The target, a NUDIX hydrolase from Variovorax: MSISDDTWPFSDAPNVACFTVRSIMNEAAPILLVFHDEDDGAWQMLPGGGADASEAMIVGLKQLVQLDETLVELANLPLGWFARREDKNSPWISRPRAEFPAD

The starting antibody Fv: VH: EVQLVQSGAEVKKPGSSVKVSCKASGGTSNISAVSWVRQAPGQGLEWMGVIVRTGDYENYAQKFQGRVTITADESTSTAYMELSSLRSEDTAVYYCARIYDEDISIYVDYWGQGTLVTVSS VL: NFMLTQPHSVSESPGKTVTISCTRSSGFVRLWLVQWYQQRPGSAPTTVIYELNKRFSGVPDRFSGSIDSSSNSASLTISGLKTEDEADYYCQSYKVKTLALVFGGGTKLTVL

The predicted pose of the binder on its target:
């Protein structure tokens, strides 16, 4: 299934900048952790392990959705929430940011 | 290497407008994305707004909404910032800051030399 | 909305190392992009560090940037301090969705 501009489910425009990491974009690491930050509305798309901040990069939201179409399931993830899954074949589980383990 | 050269210092009366220019040079340099930042005497850096020609986007700090207009002319590689309804507290050095905006990287690379605008009666 | 907080001033002797912090006021910060600028008296700012830890062209390798996720902060470290490093230093980040720049309040570095 391909997402088209006519069926775009996010309130954010397809070209909105999002944070991700080089391992997702360049090394095919799966997207396993997503934040929808309350303070600036930013999306962060992360692998399951710890992410090194030095690997941060910015890409368009549509580019990430084309990489992993399950992200459309998170289109209504509220500000200040996160979603995680065990692997790329597992369902997304969403929770308020306050429930994310401190590290 | 790109250089950003701004127009000269100006002295303005309250209630008037000022338009500051910022020209990019250095071979084929362009001005596809520019922020404007000001600095009042003895104060820190204050963001005013941004224009990004790719995507036809502009955004202004709330403080300046309705008083500031940022434009760019691709044919001359020049960006402009116009501030209207000037007050004494608008006395500051105004800087253009070029945003490097290729694909997945966005950062300020070069700053103009600054333009002093003095607002006095 | 967030703010960036820097110490008002720091000082250190030539040859020593100084670290200038930049703390984000809110949120759990896993990823953010931080830039650092140097502004000498009477001059325009110049870019020192971009994308957290990358040195801009011509910046000596004694300048480095880092992040500490546990304290929600970024740092500029200057080793082998020289008198020419005496300047104001600003950190800056983005509201990435709007491209609004957020500046720290600035830190005056004095080299004694």
């Amino acid at each position: 299934m391909s997402i088209s501009d006519d069926t775009w489910p996010f309130s954010d425009a397809p070209n909105v900048a999002c944070f991700t990491v080089r391992s997702i974009m360049n090394e095919a690491a799966p997207i396993l952790l997503v934040f929808h930050d309350e303070d600036d509305g930013a999306w962060q798309m992360l692998p399951g392990g710890g992410a090194d901040a030095s690997e941060a990069m910015i890409v368009g939201l549509k580019q990430l959705v084309q990489l992993d179409e399950t992200l459309v399931e998170l289109a209504n993830l509220p500000l200040g929430w996160f979603a995680r899954r065990e692997d790329k074949n597992s369902p997304w589980i969403s929770r308020p940011r306050a429930e994310f383990p401190a590290d | 290497e790109v250089q950003l050269v701004q127009s000269g210092a100006e002295v303005k009366k309250p209630g008037s407008s000022v338009k500051v220019s910022c020209k990019a040079s250095g071979g084929t340099s362009n001005i596809s994305a520019v922020s404007w930042v000001r600095q009042a005497p003895g104060q820190g850096l204050e963001w005013m707004g941004v224009i990004v020609r790719t995507g036809d986007y502009e955004n202004y700090a709330q403080k300046f909404q309705g008083r500031v207009t940022i434009t760019a002319d691709e044919s001359t590689s020049t960006a402009y910032m116009e501030l209207s309804s000037l007050r004494s507290e608008d006395t500051a050095v105004y800087y253009c800051a070029r945003i490097y905006d290729e694909d997945i990287s966005i950062y300020v690379d070069y700053w103009g030399q600054g333009t002093l605008v003095t607002v006095s009666s | 909305n967030f703010m960036l907080t820097q110490p008002h001033s720091v000082s250190e002797s030539p040859g020593k190392t100084v670290t200038i912090s930049c703390t984000r006021s809110s949120g759990f910060v896993r990823l953010w992009l931080v830039q650092w600028y140097q502004q000498r008296p009477g001059s325009a700012p110049t870019t020192v560090i971009y994308e957290l830890n990358k040195r801009f062209s011509g910046v000596p390798d004694r300048f480095s940037g880092s992040i500490d996720s546990s304290s929600n902060s970024a740092s500029l470290t200057i080793s082998g301090l020289k008198t020419e490093d005496e300047a104001d230093y600003y950190c800056q980040s983005y509201k990435v969705k709007t491209l609004a720049l957020v500046f720290g309040g600035g830190t005056k570095l004095t080299v004694l």

The site centred on a nonpolar patch of target strands, including Phe19, Leu46 and Ile58, bordered by loops carrying Asp12, Asp39 and Asp40. VL made most of the starting contacts, with Leu31, Leu33 and Val96 on the patch and Arg24 and Lys97 paired with the aspartates.

All structures and outcomes were computed rather than measured, with each effect judged by comparing scores of predicted interfaces. Numbering is sequential along each chain, and antibody residues are marked VH or VL.

## Variant 1: VL 97

Glutamate in place of VL Lys97 greatly decreased predicted affinity. In CDR-L3, the lysine had formed a salt bridge with target Asp12, hydrogen-bonded to the Gly41 backbone and rested against Val16, Gly41 and Ala42. The variant could not be placed reliably on the target, probably because the charge reversal turned attraction into repulsion. The starting design remained the running best.

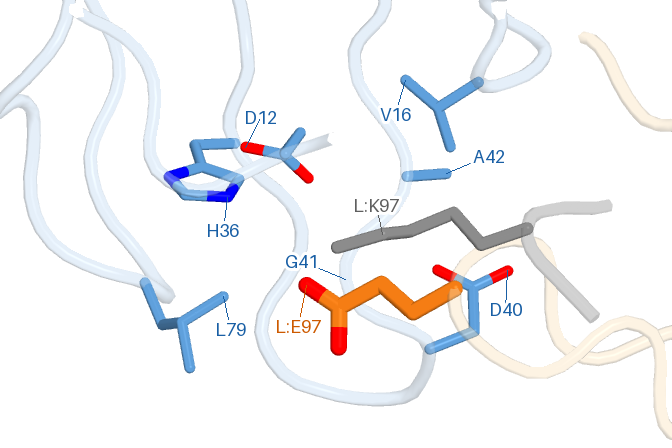
Glutamate in place of VL Lys97 near target Asp12, Val16 and Gly41, with the old side chain gray, the new one orange and target residues blue. In every panel, a dashed line is a polar contact in that particular model; some don't hold up in repeat predictions, and the text doesn't count them.

## Variant 2: VL 53

Aspartate in place of VL Asn53 left the score essentially unchanged and was not kept. Both residues only grazed target Ser54, so the added charge apparently had little to act on.

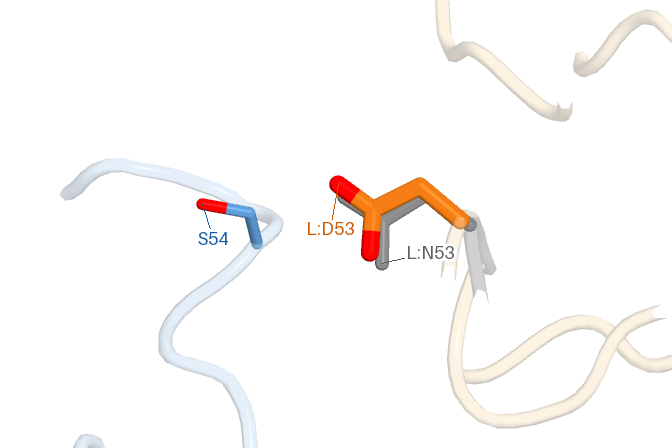
Aspartate in place of VL Asn53, beside target Ser54.

## Variant 3: VH 57, VL 28 and VL 95

Isoleucine in place of VH Tyr57, lysine in place of VL Phe28 and aspartate in place of VL Lys95 together were inferior by the score and were dropped. The tyrosine had lacked a stable contact, the phenylalanine had met target Arg97 through packing and a backbone hydrogen bond, and Lys95 had lain against target Asp40. No dependable pose emerged. Like charges facing Arg97 and Asp40 were a plausible cause, but no replacement could be blamed individually.

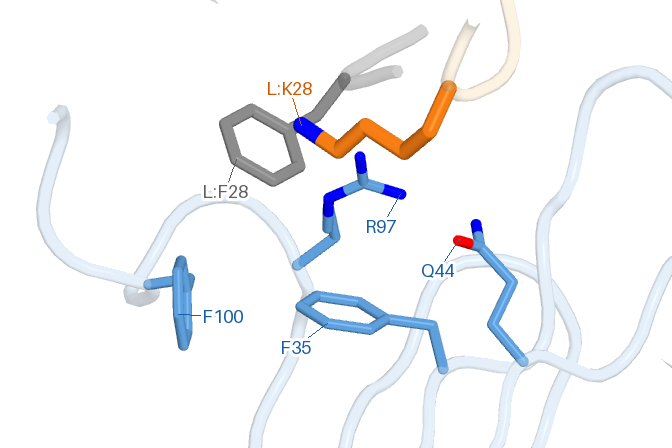
Lysine in place of VL Phe28, overlaid on the earlier pose near target Phe35, Arg97 and Phe100.

## Variant 4: VH 57

With histidine in place of VH Tyr57, predicted affinity held about steady. The histidine gained a hydrogen bond to target Asn15, while VL Lys95 lost its packing against target Asp40. These changes may have offset each other, and the tyrosine stayed.

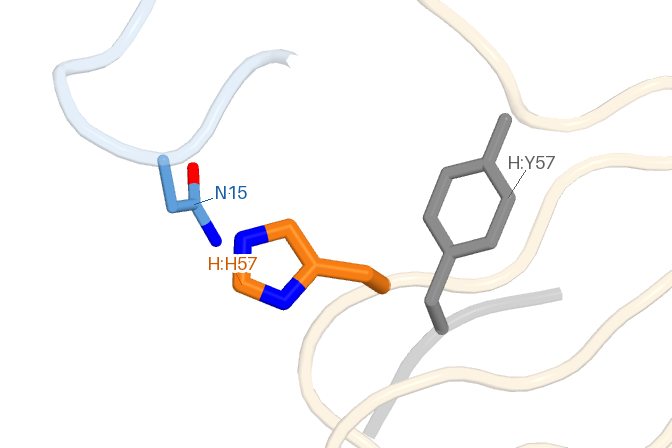
Histidine in place of VH Tyr57, beside target Asn15.

## Variant 5: VH 104, VL 31 and VL 33

Aspartate in place of VH Ile104, phenylalanine in place of VL Leu31 and tyrosine in place of VL Leu33 gave a variant far inferior by the score. The isoleucine had touched target Met57 and Val59. VL Leu31 had nestled among target Phe19, Thr20, Val21, Leu46 and Ala56, and VL Leu33 against Phe19 and Ile58. The new pose was uncertain. The aromatic rings may have crowded the patch, although their effect could not be separated from that of the aspartate. None of the replacements was kept.

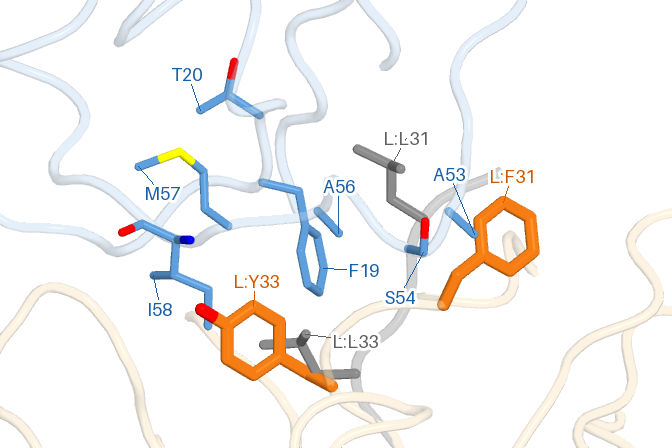
Phenylalanine and tyrosine in place of VL Leu31 and Leu33, overlaid on the earlier pose near target Phe19, Ala56 and Ile58.

## Variant 6: VL 29

Threonine in place of VL Val29 scored about level with the running best and was not retained. Unlike valine, which had no lasting contact, threonine hydrogen-bonded to target Asp37 and Gln44, and VL Val96 also reached target Ala42. New hydrogen bonds often only repay the cost of displacing water, as may have happened here.

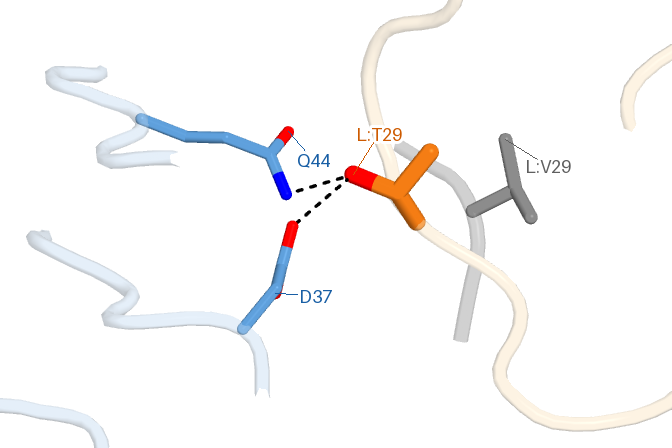
Threonine in place of VL Val29, near target Asp37 and Gln44.

## Variant 7: VL 96

Aspartate in place of VL Val96 sharply decreased predicted affinity and was discarded. The valine had sat against target Ala17, Phe19 and Ile58, whereas the variant had no trustworthy pose. Burying a carboxylate among these nonpolar groups was probably too costly.

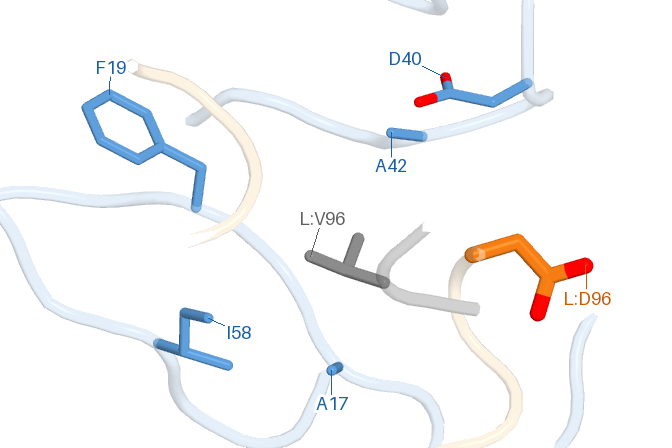
Aspartate in place of VL Val96, near target Ala17, Phe19 and Ile58.

## Variant 8: VL 28

Glutamate in place of VL Phe28 made little difference to the score and was not adopted. The packing and backbone hydrogen bond with target Arg97 dwindled to a glancing touch, suggesting that they had contributed little.

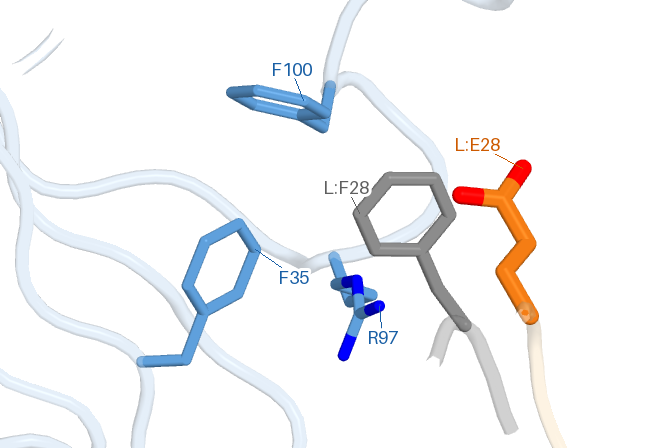
Glutamate in place of VL Phe28, near target Phe35, Arg97 and Phe100.

## Variant 9: VL 96

Tyrosine in place of VL Val96 was inferior by the score, so the starting design still stood. No reliable pose showed how the ring might meet the valine's partners, target Ala17, Phe19 and Ile58. Taken with the aspartate result, this suggested a need for a side chain both compact and nonpolar.

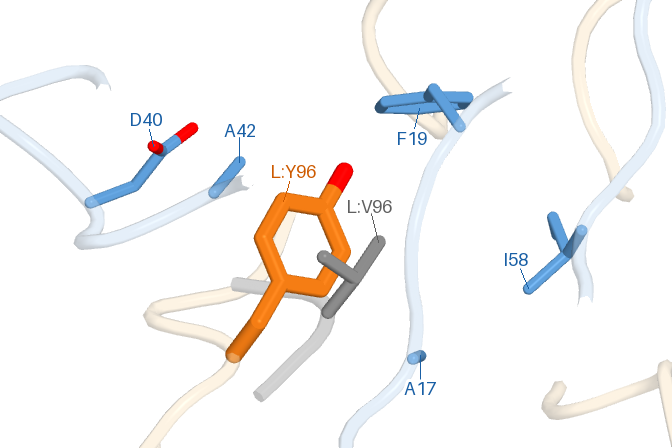
Tyrosine in place of VL Val96, near target Ala17, Phe19 and Ile58.

## Variant 10: VH 104

Glycine in place of VH Ile104 greatly increased predicted affinity, and this variant became the running best. Packing against target Met57 and Val59 gave way to a hydrogen bond between the backbones of the glycine and target Ile58. Its CDR-H3 neighbours also gained hydrogen bonds to target Arg22, from VH Ser105 and the backbone of VH Asp103. Being small and flexible, glycine probably let the loop settle against the target strand.

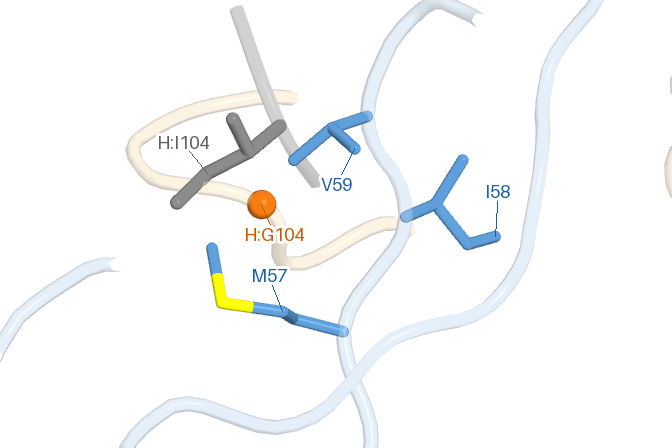
Glycine in place of VH Ile104, beside target Met57, Ile58 and Val59.

## Variant 11: VH 55

Arginine in place of VH Gly55 was superior by the score and joined VH Gly104 in the running best. This CDR-H2 position had made no consistent contact. The arginine now lay against target Ile58 and hydrogen-bonded to that residue's backbone, while its own backbone and that of VH Asp56 bonded to target Asn15. VL Leu99 reached target Ala17, and VL Lys97 gained packing with target Asp12 but lost its Gly41 hydrogen bond and Ala42 contact. Arginine's reach and hydrogen-bond donors plausibly helped extend the interface.

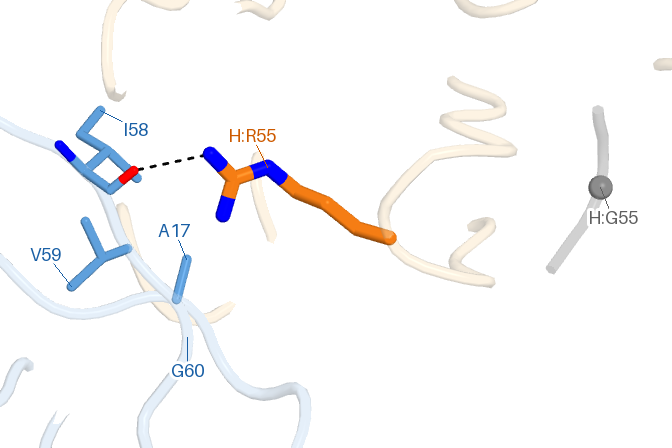
Arginine in place of VH Gly55 near target Ala17, Ile58 and Gly60, with the old binder overlaid on the new pose.

## Variant 12: VL 27

Histidine in place of VL Gly27 left predicted affinity much the same and was not kept. It merely exchanged a marginal contact with target Asp39 for one with Arg97.

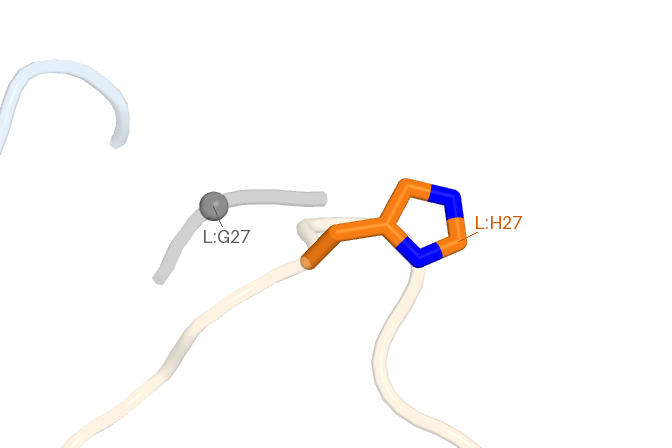
Histidine in place of VL Gly27, with the old binder overlaid on the new pose and no target residue near enough to draw.

## Variant 13: VH 103

Glutamine in place of VH Asp103 was comparable by the score, and the aspartate stayed. Both bonded to target Arg22 through their backbone, which probably explained why the side chain mattered little.

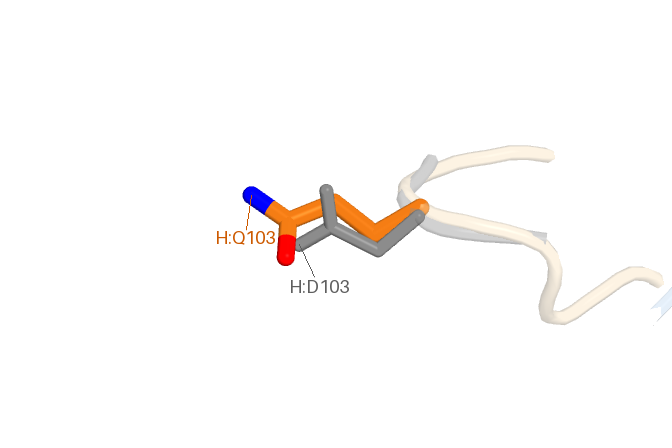
Glutamine in place of VH Asp103, with no target residue near enough to draw.

## Variant 14: VL 27, VL 52 and VL 94

Glutamine in place of VL Gly27, asparagine in place of VL Leu52 and leucine in place of VL Tyr94 together increased predicted affinity, and all entered the running best. Like their predecessors, they only brushed the target: glutamine at Asp39 and Arg97, asparagine at Ala53 and leucine at Ile58.

Elsewhere, VL Phe2 gained packing against target Asp40, and VL Ser26 gained packing and a hydrogen bond with target Asp39. VH Arg55 and VL Leu33 lost their packing with target Ile58, as did VL Leu99 with target Ala17. The benefit may have come from a shift toward the acidic loop, but the contacts did not clearly explain it, and no single replacement could be credited.

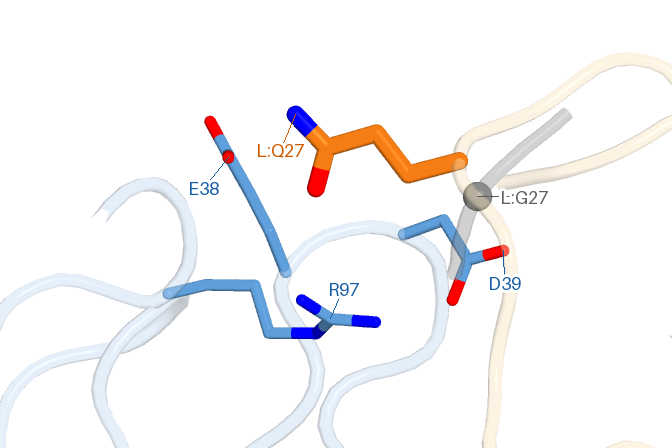
Glutamine in place of VL Gly27, near target Glu38, Asp39 and Arg97.

## Variant 15: VL 30

Proline in place of VL Arg30 scarcely moved the score and was not carried forward. It preserved contact with target Phe35 and Leu46 and traded Phe100 for Gln44, while VL Arg24 lost its salt bridge to target Asp40. Position 30 seemed to supply packing without needing a charge.

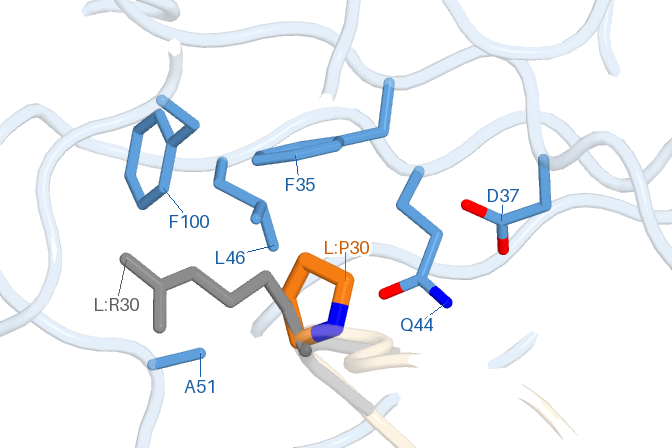
Proline in place of VL Arg30, near target Phe35, Gln44, Leu46 and Phe100.

## The final design and the target's preferences

Variant 14 was the best overall, far superior to the start by the score. It carried VH Arg55 and Gly104 with VL Gln27, Asn52 and Leu94, and its interface was predicted with confidence.

Its sequence: VH: EVQLVQSGAEVKKPGSSVKVSCKASGGTSNISAVSWVRQAPGQGLEWMGVIVRTRDYENYAQKFQGRVTITADESTSTAYMELSSLRSEDTAVYYCARIYDEDGSIYVDYWGQGTLVTVSS VL: NFMLTQPHSVSESPGKTVTISCTRSSQFVRLWLVQWYQQRPGSAPTTVIYENNKRFSGVPDRFSGSIDSSSNSASLTISGLKTEDEADYYCQSLKVKTLALVFGGGTKLTVL

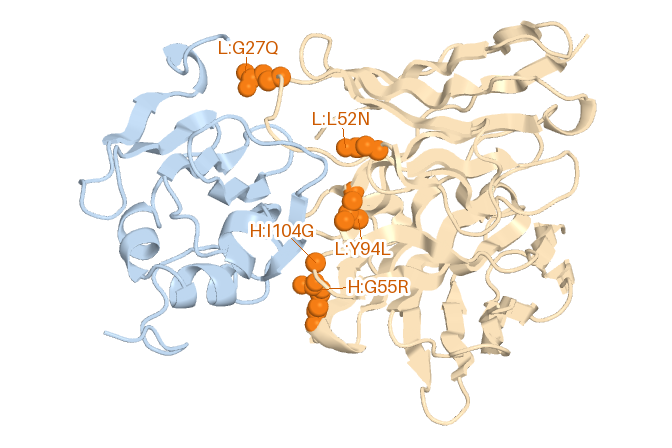
The final complex, with the target pale blue, the binder pale orange and side chains that differ from the start as orange spheres.

The predictions favored aliphatic side chains around target Phe19: compact valine at VL 96 and, on less direct evidence, leucines at VL 31 and 33. They favored a positive side chain at VL 97 facing target Asp12, glycine at VH 104 for backbone pairing with target Ile58, and arginine at VH 55 beside target Asn15. VL Asn1, Phe2, Arg24 and Ser26 held the target's Asp39–Asp40 loop, although none was varied.

The replacements to avoid, by these predictions, were an acid at VL 96 or 97, a bulky ring at VL 96, and possibly aromatics at VL 31 and 33. Extra hydrogen bonds from VL 29 or VH 57 brought no predicted gain on their own.